User: The target is an RNA methyltransferase from Thermodesulfobacteriota, possibly a single domain: MTKRAEIYLALVHYPVLNRQGDKICSAITNLDIHDIARTCTTFGVEGFFIVTPSQEQKALAQRVMKHWLTGAGGRFNPDRKRAFEQVTIVDSVAEAIELIGHPRDQIGMFATSARKIDECISWERFEKIVYKPEFECILLLFGTASGLHEECLHECDGVICPIYGPTDYNHLSVRSAVAITLDRITGIRRQ

The starting minibinder is: MRRVRSLEEALRFAREVVRRLAEKFRERMDPEFREVVRRAERRLRNGDEGLAEAALEIFSSGVDDEEDIFLYLIDSGLIVEAQ

In silico complex, binder last:
């Protein structure tokens, strides 16, 4: 029986890059919250963190979460409520790590990137990391806007190679990148 | 589905979707949810720019499930209210 590392996911709004390469705090979108939460629930992710230091953005996200967790939205659509139960809003990746609760050396931090990185971890190698775990859990970092700032990447244990198709088009939305990543590492192949 | 390309077009589609689906879901909605929907409808009628921008994003996203579109529009209304 193959043991799998626990999987956590962070959608990072800061620090990320704009198209000019500047370090920014991107805005939270409710589409991302909904779709990534549903995807995480589908694939058995242990927790989904939304990372932003912006108090204004945190307040907006918390209003959305309240509507779905304890408010009228959750009563209207209980399946959506279930998806939102995995969501936690944090100031930083460091706060997410604290909330996971494993010792830091037992949490594997891995980033995704659309940019080509010569030293990236192949998808085959990453699957082995997940299923023959040196870590108790893995925290996957996904960047919004034009991607994670280099300081986030520097703190990771590795960067997973881009999701490639048969063409040179490489501009997946973050919601799509999450879904493909989770399917590659947790998906059920039934017949 | 036809691509939505402008804020004015997005606002028109958002008004239609919210009106129609509020009626479709009337018996499913409790009074609190109905009030949230009424507030979103009011903002759409008034041409709220923030909600129009959110609508454009939703309609450009490729989402085609009507309930999801409705929920995202209502949710966007809550976000705009908080600003």
């Amino acid at each position: 029986m193959t043991k799998r590392a626990e999987i956590y996911l962070a959608l990072v709004h800061y620090p990320v890059l704009n198209r000019q390469g500047d370090k920014i705090c991107s805005a939270i979108t409710n589409l991302d919250i909904h779709d990534i939460a549903r995807t995480c629930t589908t694939f058995g992710v242990e927790g989904f963190f939304i990372v932003t230091p912006s108090q204004e953005q945190k307040a907006l996200a918390q209003r959305v979460m309240k509507h779905w967790l304890t408010g009228a939205g959750g009563r209207f659509n209980p399946d959506r409520k279930r998806a939102f139960e995995q969501v936690t809003i944090v100031d930083s990746v460091a706060e997410a790590i604290e909330l996971i609760g494993h010792p830091r050396d037992q949490i594997g931090m891995f980033a995704t990137s659309a940019r080509k990185i010569d030293e990236c971890i192949s998808w085959e190698r990453f699957e082995k990391i997940v299923y023959k775990p040196e870590f108790e859990c893995i925290l996957l970092l996904f960047g919004t806007a034009s991607g994670l700032h280099e300081e986030c990447l520097h703190e990771c244990d590795g960067v997973i190679c881009p999701i490639y198709g048969p063409t040179d088009y490489n501009h997946l939305s973050v919601r799509s990148a999450v879904a493909i990543t989770l399917d590659r590492i947790t998906g059920i192949r039934r017949q | 589905m036809r691509r939505v390309r402008s804020l004015e077009e997005a606002l028109r589609f958002a008004r239609e979707v919210v009106r129609r689906l509020a009626e479709k879901f009337r018996e499913r909605m409790d009074p609190e949810f109905r009030e949230v929907v009424r507030r979103a409808e009011r903002r759409l009628r008034n041409g709220d720019e923030g909600l129009a921008e959110a609508a454009l994003e939703i309609f450009s996203s490729g989402v085609d499930d009507e309930e999801d579109i409705f929920l995202y529009l209502i949710d966007s209304g809550l976000i705009v209210e908080a600003q």

Where do they meet?

Reply: Binder helix 4 lies against a mostly helical site that includes target N30, H34, R38, V64 and W68. Binder helices 1 and 2, with the loop between them, gather around target R75 and F76. All structures and binding effects here are computed, with nothing measured.

User: Each mutant is made from, and compared with, the best binder so far, the incumbent. What does L71E do?

Reply: It ranks far worse. Binder L71 rests against target W68 and F76, and with glutamate there, no reliable binding pose emerges. A charge beside those rings may be costly in this version of the binder.

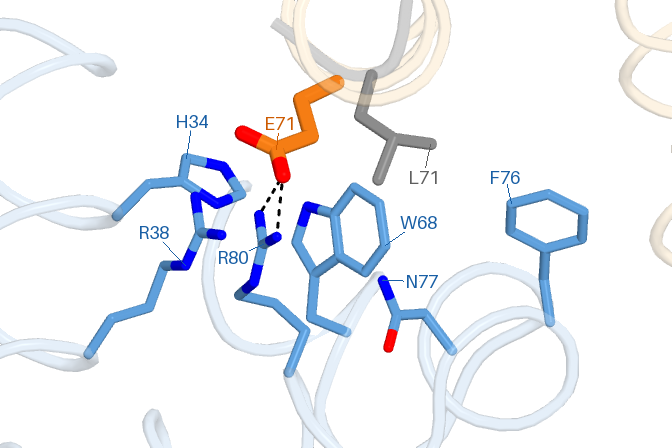
L71E, with the old side chain gray, the new one orange, and target residues including W68, F76 and R80 blue. Dashes in these pictures mark polar contacts in a single prediction; a bond that most other predictions lack is treated as absent in the text.

User: What about D30Y+F33W+L78N?

Reply: This mutant underperforms badly in silico and cannot be placed with confidence. It removes binder D30's salt bridge to target R75, enlarges F33 where it meets target H67, A72, G73 and F76, and makes L78 polar beside target H67. Any of these could be responsible.

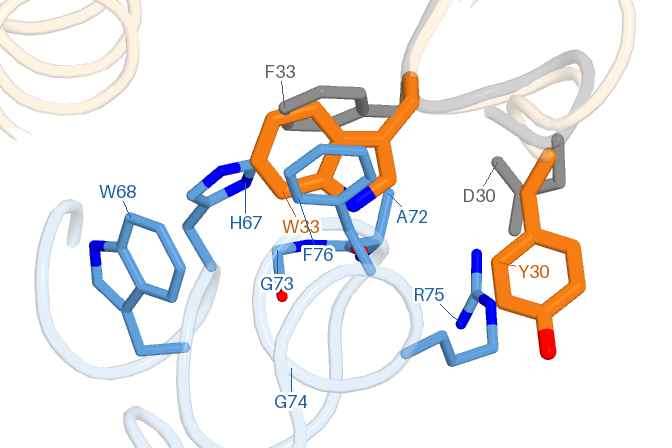
F33W and D30Y, overlaid on the incumbent's pose, near target H67, R75 and F76.

User: And V36I?

Reply: It ranks better and becomes the incumbent. Binder V36, in helix 2, has no consistent target contact, whereas isoleucine just reaches target H67 and A72. The extra carbon may fill a little space beside binder F33.

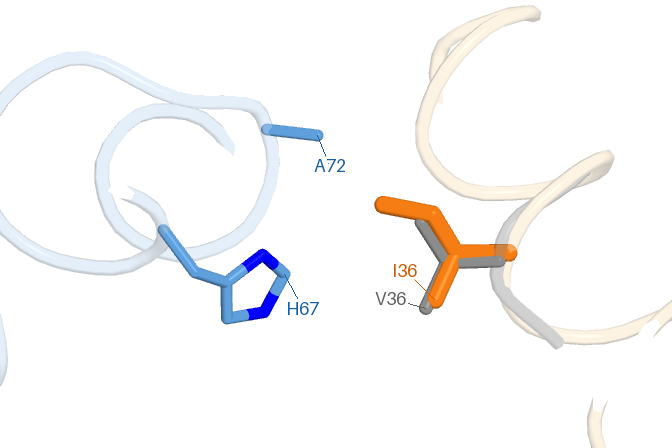
V36I beside target H67 and A72.

User: How does L71E fare with I36 present?

Reply: It again ranks far worse. No dependable pose replaces the leucine's packing against target W68 and F76, so V36I is not enough to accommodate the glutamate.

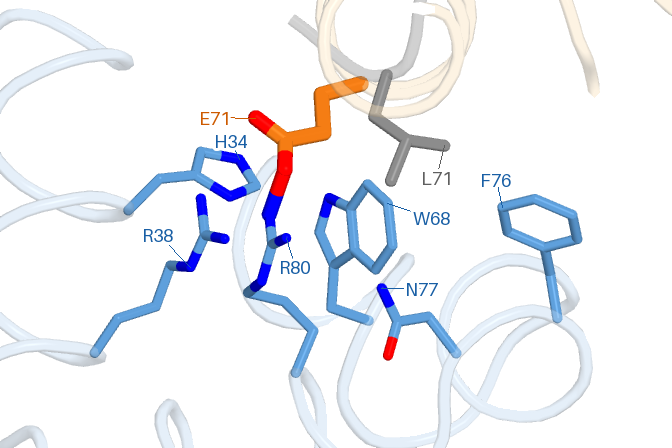
L71E near target W68, F76, N77 and R80.

User: What happens with F33L+D68A+Y72D?

Reply: Binding is predicted to be much weaker, and the placement is uncertain. Binder D68 normally pairs with target R38 and R80, while Y72 lies against target L31 and H34 and hydrogen-bonds to D35 and R38. Removing that charge and the rings at binder positions 33 and 72 probably strips away too much interface.

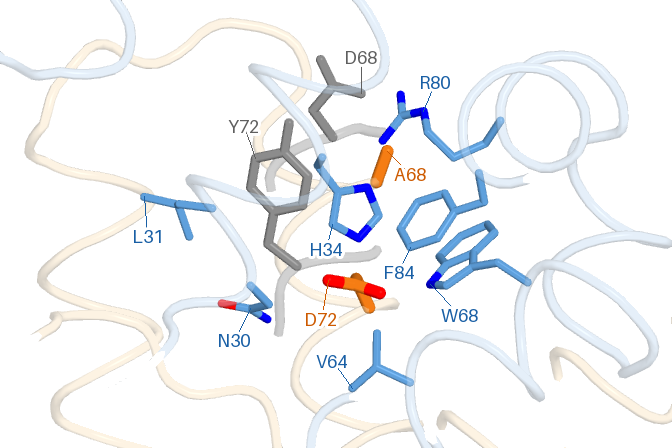
Y72D and D68A, overlaid on the incumbent's pose, near target L31, H34 and R80.

User: And R28F+E32Y+F33M?

Reply: It ranks far worse, without a trustworthy pose. In the incumbent, R28 hydrogen-bonds to the backbone of target F76, and E32 pairs with target R75. Aromatic replacements are unlikely to reproduce those links, though losing binder F33's ring could matter too.

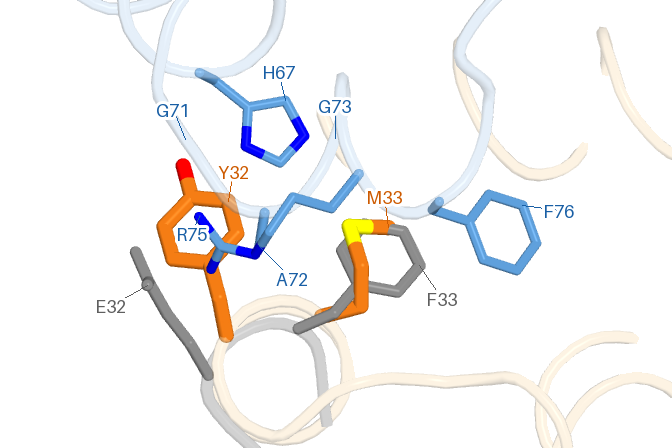
F33M and E32Y, overlaid on the incumbent's pose, near target A72, R75 and F76.

User: What comes of D68G+D75E+L78G?

Reply: It is predicted to bind far more weakly. The glycines give up the salt bridges to target R38 and R80 and the packing against target H67. Binder E75 keeps the hydrogen bonds to target H34 and W68 and adds one to N30, but binder Y72 loses its hold on target H34 and D35. The losses apparently outweigh the gains, and D75E cannot be judged separately.

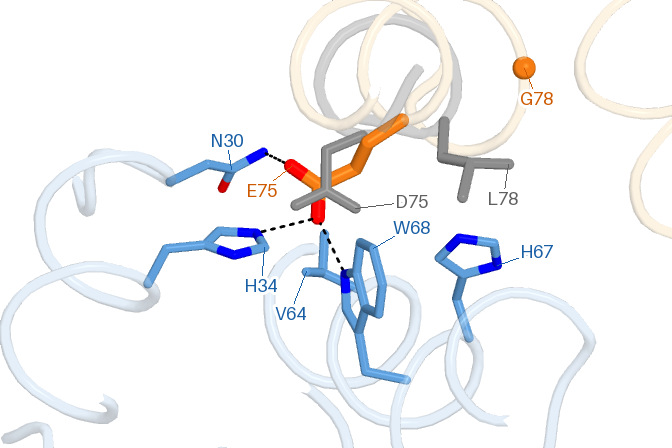
D75E and L78G near target N30, H34, H67 and W68.

User: How about D30N+Y72R+I79M?

Reply: It underperforms heavily in silico, leaving the binding mode unresolved. D30N removes the charge facing target R75, and I79M alters a side chain lying against target N30 and V64. Y72R may also bring a repelling positive charge near target R38.

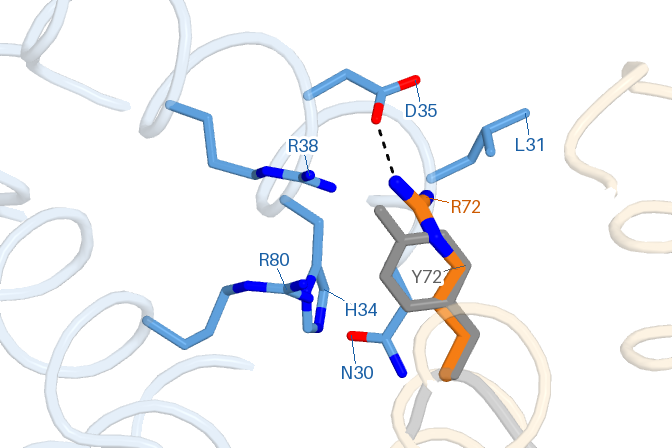
Y72R near target L31, H34, D35 and R38.

User: What does M29L+Y72Q+D75F do?

Reply: It ranks far worse, and no convincing complex forms. Binder D75 hydrogen-bonds to target H34 and W68, which a phenylalanine side chain cannot do. The mutant also loses the Y72 ring and replaces M29 beside target F76, so the cause may be shared.

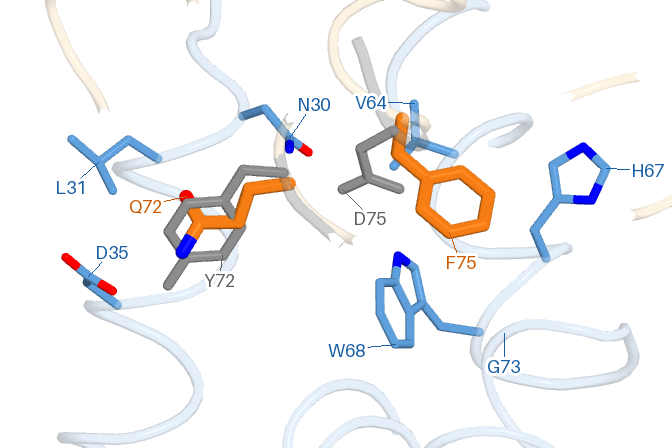
Y72Q and D75F near target N30, L31, D35 and W68.

User: And S61P?

Reply: Much weaker binding is predicted, with no settled pose. Binder S61 only grazes target L31 and R175, but it sits in helix 3. Proline lacks the backbone hydrogen that helices use for bonding, so it may distort the binder.

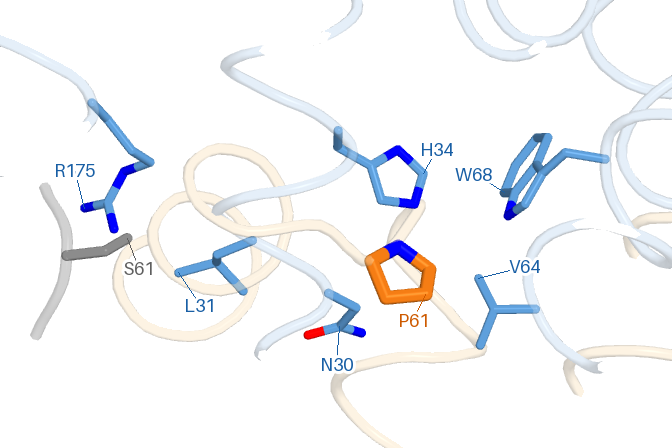
S61P, overlaid on the incumbent's pose, near target L31 and R175.

User: What about F33E?

Reply: It ranks far worse and cannot be positioned reliably. This single change suggests that the surface formed by target H67, A72, G73 and F76 suits a broad nonpolar ring much better than a carboxylate, which prefers water.

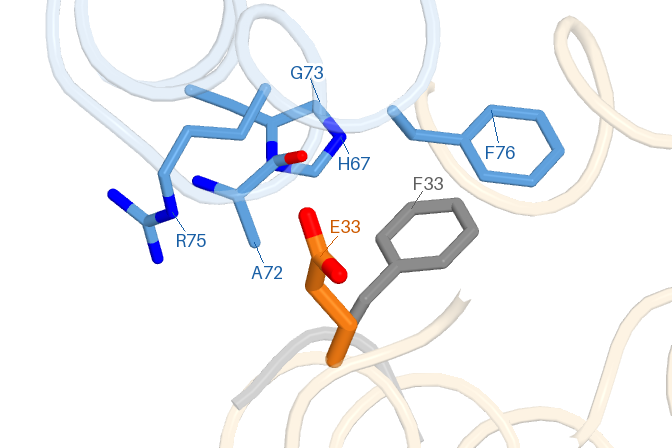
F33E, overlaid on the incumbent's pose, near target H67, A72, G73 and F76.

User: How does M29Q+S76Q+A82F compare?

Reply: It underperforms by a wide margin in silico, and its pose is doubtful. Binder M29 touches target F76, S76 hydrogen-bonds to target N30, and A82 rests against target R63. Added polarity at the first position or crowding at the others could be the cause.

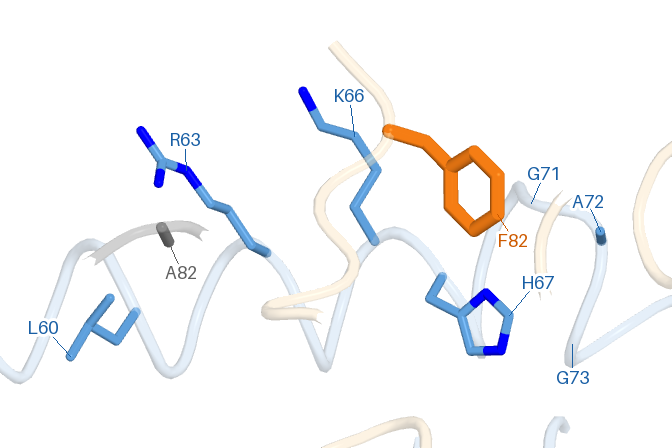
A82F, overlaid on the incumbent's pose, near target L60, R63 and H67.

User: And E57M?

Reply: It ranks far worse, with no credible placement. Binder E57, in helix 3, only brushes target T29 and L31, so its contacts do not explain so large a drop.

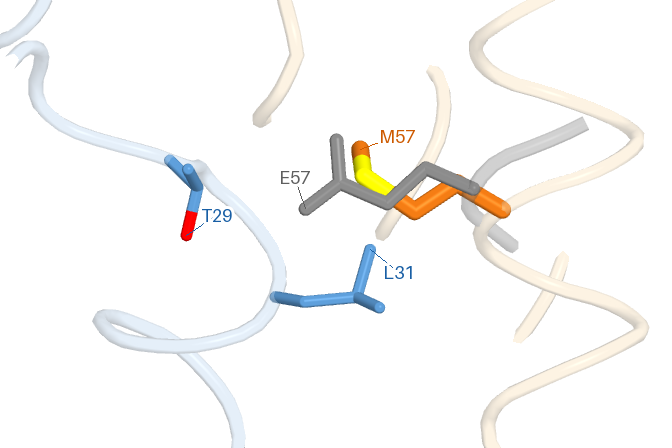
E57M, overlaid on the incumbent's pose, near target T29 and L31.

User: What happens with F33L+D75S+S76A?

Reply: It is predicted to bind more weakly. Binder L33 still meets target F76 but loses H67, A72 and G73, and binder A76 cannot keep serine's hydrogen bond to target N30. Binder S75 does preserve the bonds to target H34 and W68. New packing, of binder F70 against target F76 and binder L71 against target N77, seems insufficient to compensate.

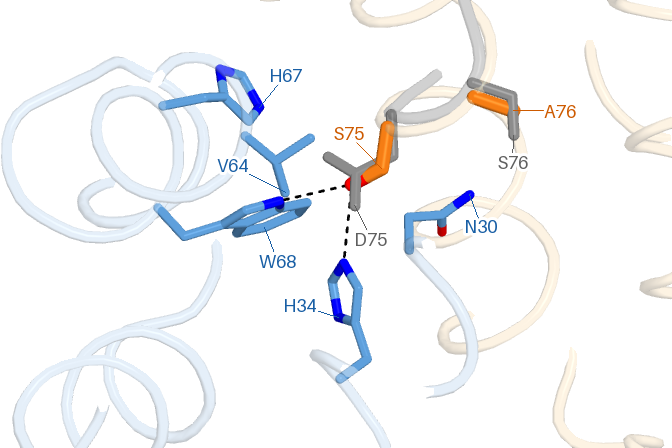
D75S and S76A near target N30, H34 and W68.

User: How about A40V+L71E+L73I?

Reply: It outperforms the incumbent in silico, and all three changes are carried forward alongside V36I. Binder E71 keeps the packing against target W68 and F76, and adds a hydrogen bond to target N77 and a salt bridge to target R80. Binder positions 40, in helix 2, and 73, in helix 4, have no lasting target contact before or after. Since L71E alone ranks far worse, one or both companions may adjust the binder's internal packing so that glutamate fits, but no single change can be credited with the gain.

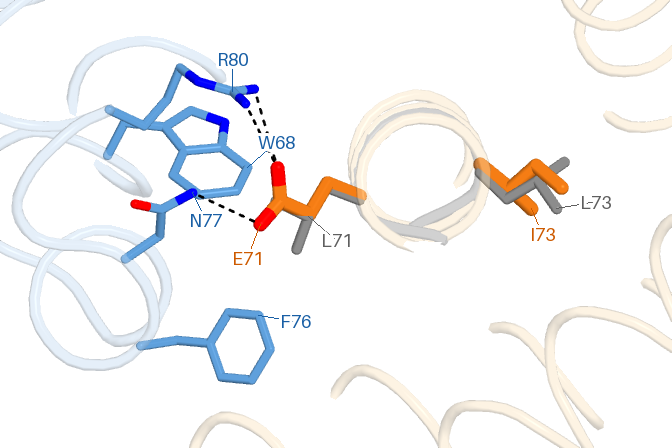
L71E and L73I with target W68, F76, N77 and R80.

User: What does Y72S do?

Reply: It ranks worse. Serine only skims target N30 and L31, giving up tyrosine's packing against target H34 and its hydrogen bonds to D35 and R38. Binder V63 now meets target L31, but that appears a poor substitute for a ring with a far-reaching hydroxyl.

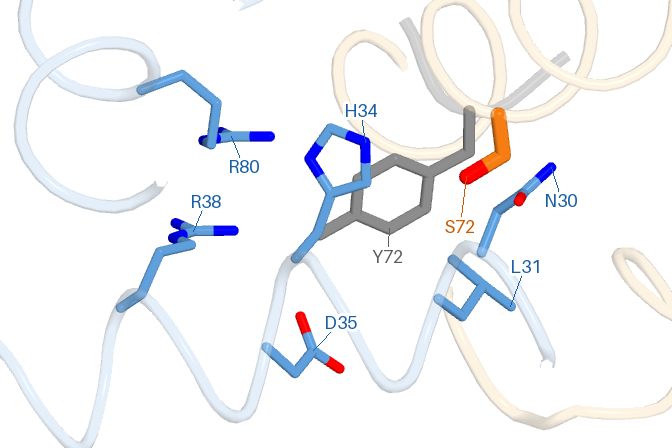
Y72S near target L31, H34, D35 and R38.

User: And D75N+S76L+Q83Y?

Reply: It is predicted to bind much more weakly, with no clear pose. D75N neutralizes the partner of target H34 and W68, S76L removes the hydroxyl facing target N30, and Q83Y adds bulk beside target L60. Their effects cannot be separated.

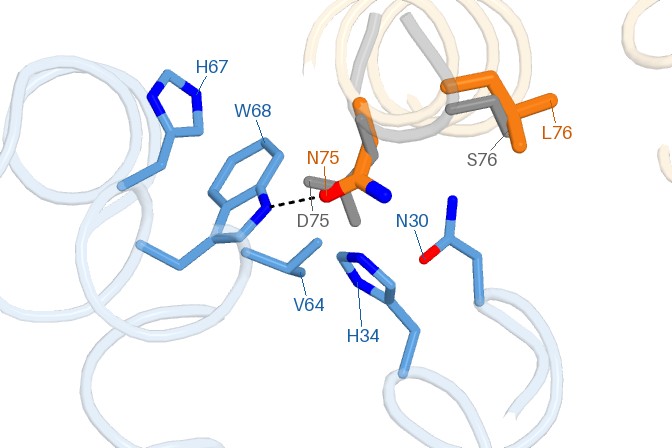
D75N and S76L near target N30, H34 and W68.

User: What about E71A?

Reply: It ranks about the same, so the incumbent keeps E71. Alanine still touches target W68 but loses F76, N77 and R80, and binder F33, Y72 and D75 shed some contact too. Meanwhile binder E67 picks up target F76 and N77, which may compensate. E71's salt bridge therefore looks dispensable.

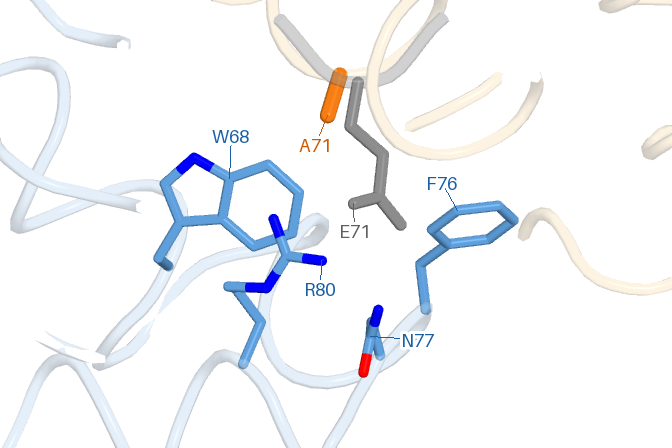
E71A near target W68, F76, N77 and R80.

User: Which design is best overall?

Reply: V36I+A40V+L71E+L73I, which ranks far better than the start and has a confidently predicted interface: MRRVRSLEEALRFAREVVRRLAEKFRERMDPEFREIVRRVERRLRNGDEGLAEAALEIFSSGVDDEEDIFEYIIDSGLIVEAQ

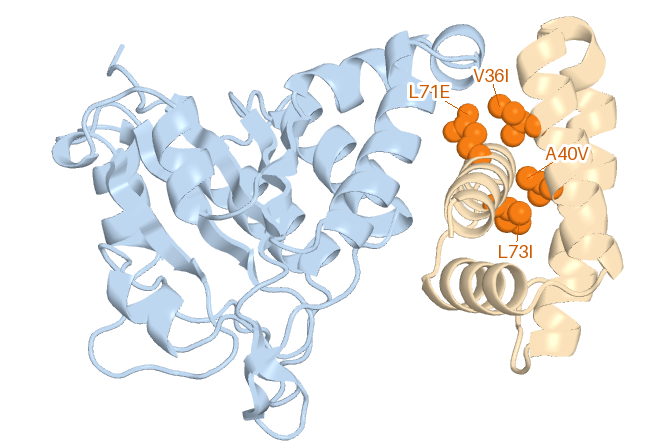
The final complex, with the target pale blue, the binder pale orange and the V36I+A40V+L71E+L73I side chains as orange spheres.

User: What does this target want from a binder?

Reply: The predictions favor aromatic anchors: binder F33 across target H67, A72, G73 and F76, and binder Y72 against target L31 and H34, with its hydroxyl reaching D35 and R38. Isoleucine is preferred to valine at binder position 36.

They also appear to favor acids at binder 30, 32 and 68 facing the target's arginines, small hydrogen-bonding side chains at binder 75 and 76, and nonpolar ones at 29, 78 and 79, although that evidence comes only from combined changes. Binder position 71 depends on context: glutamate is favored only in the company of A40V+L73I, where alanine does about as well.

The predictions argue against making F33 acidic, shrinking Y72 or putting proline at binder position 61. They also warn against assuming that a position with little target contact, such as binder E57, is free to change.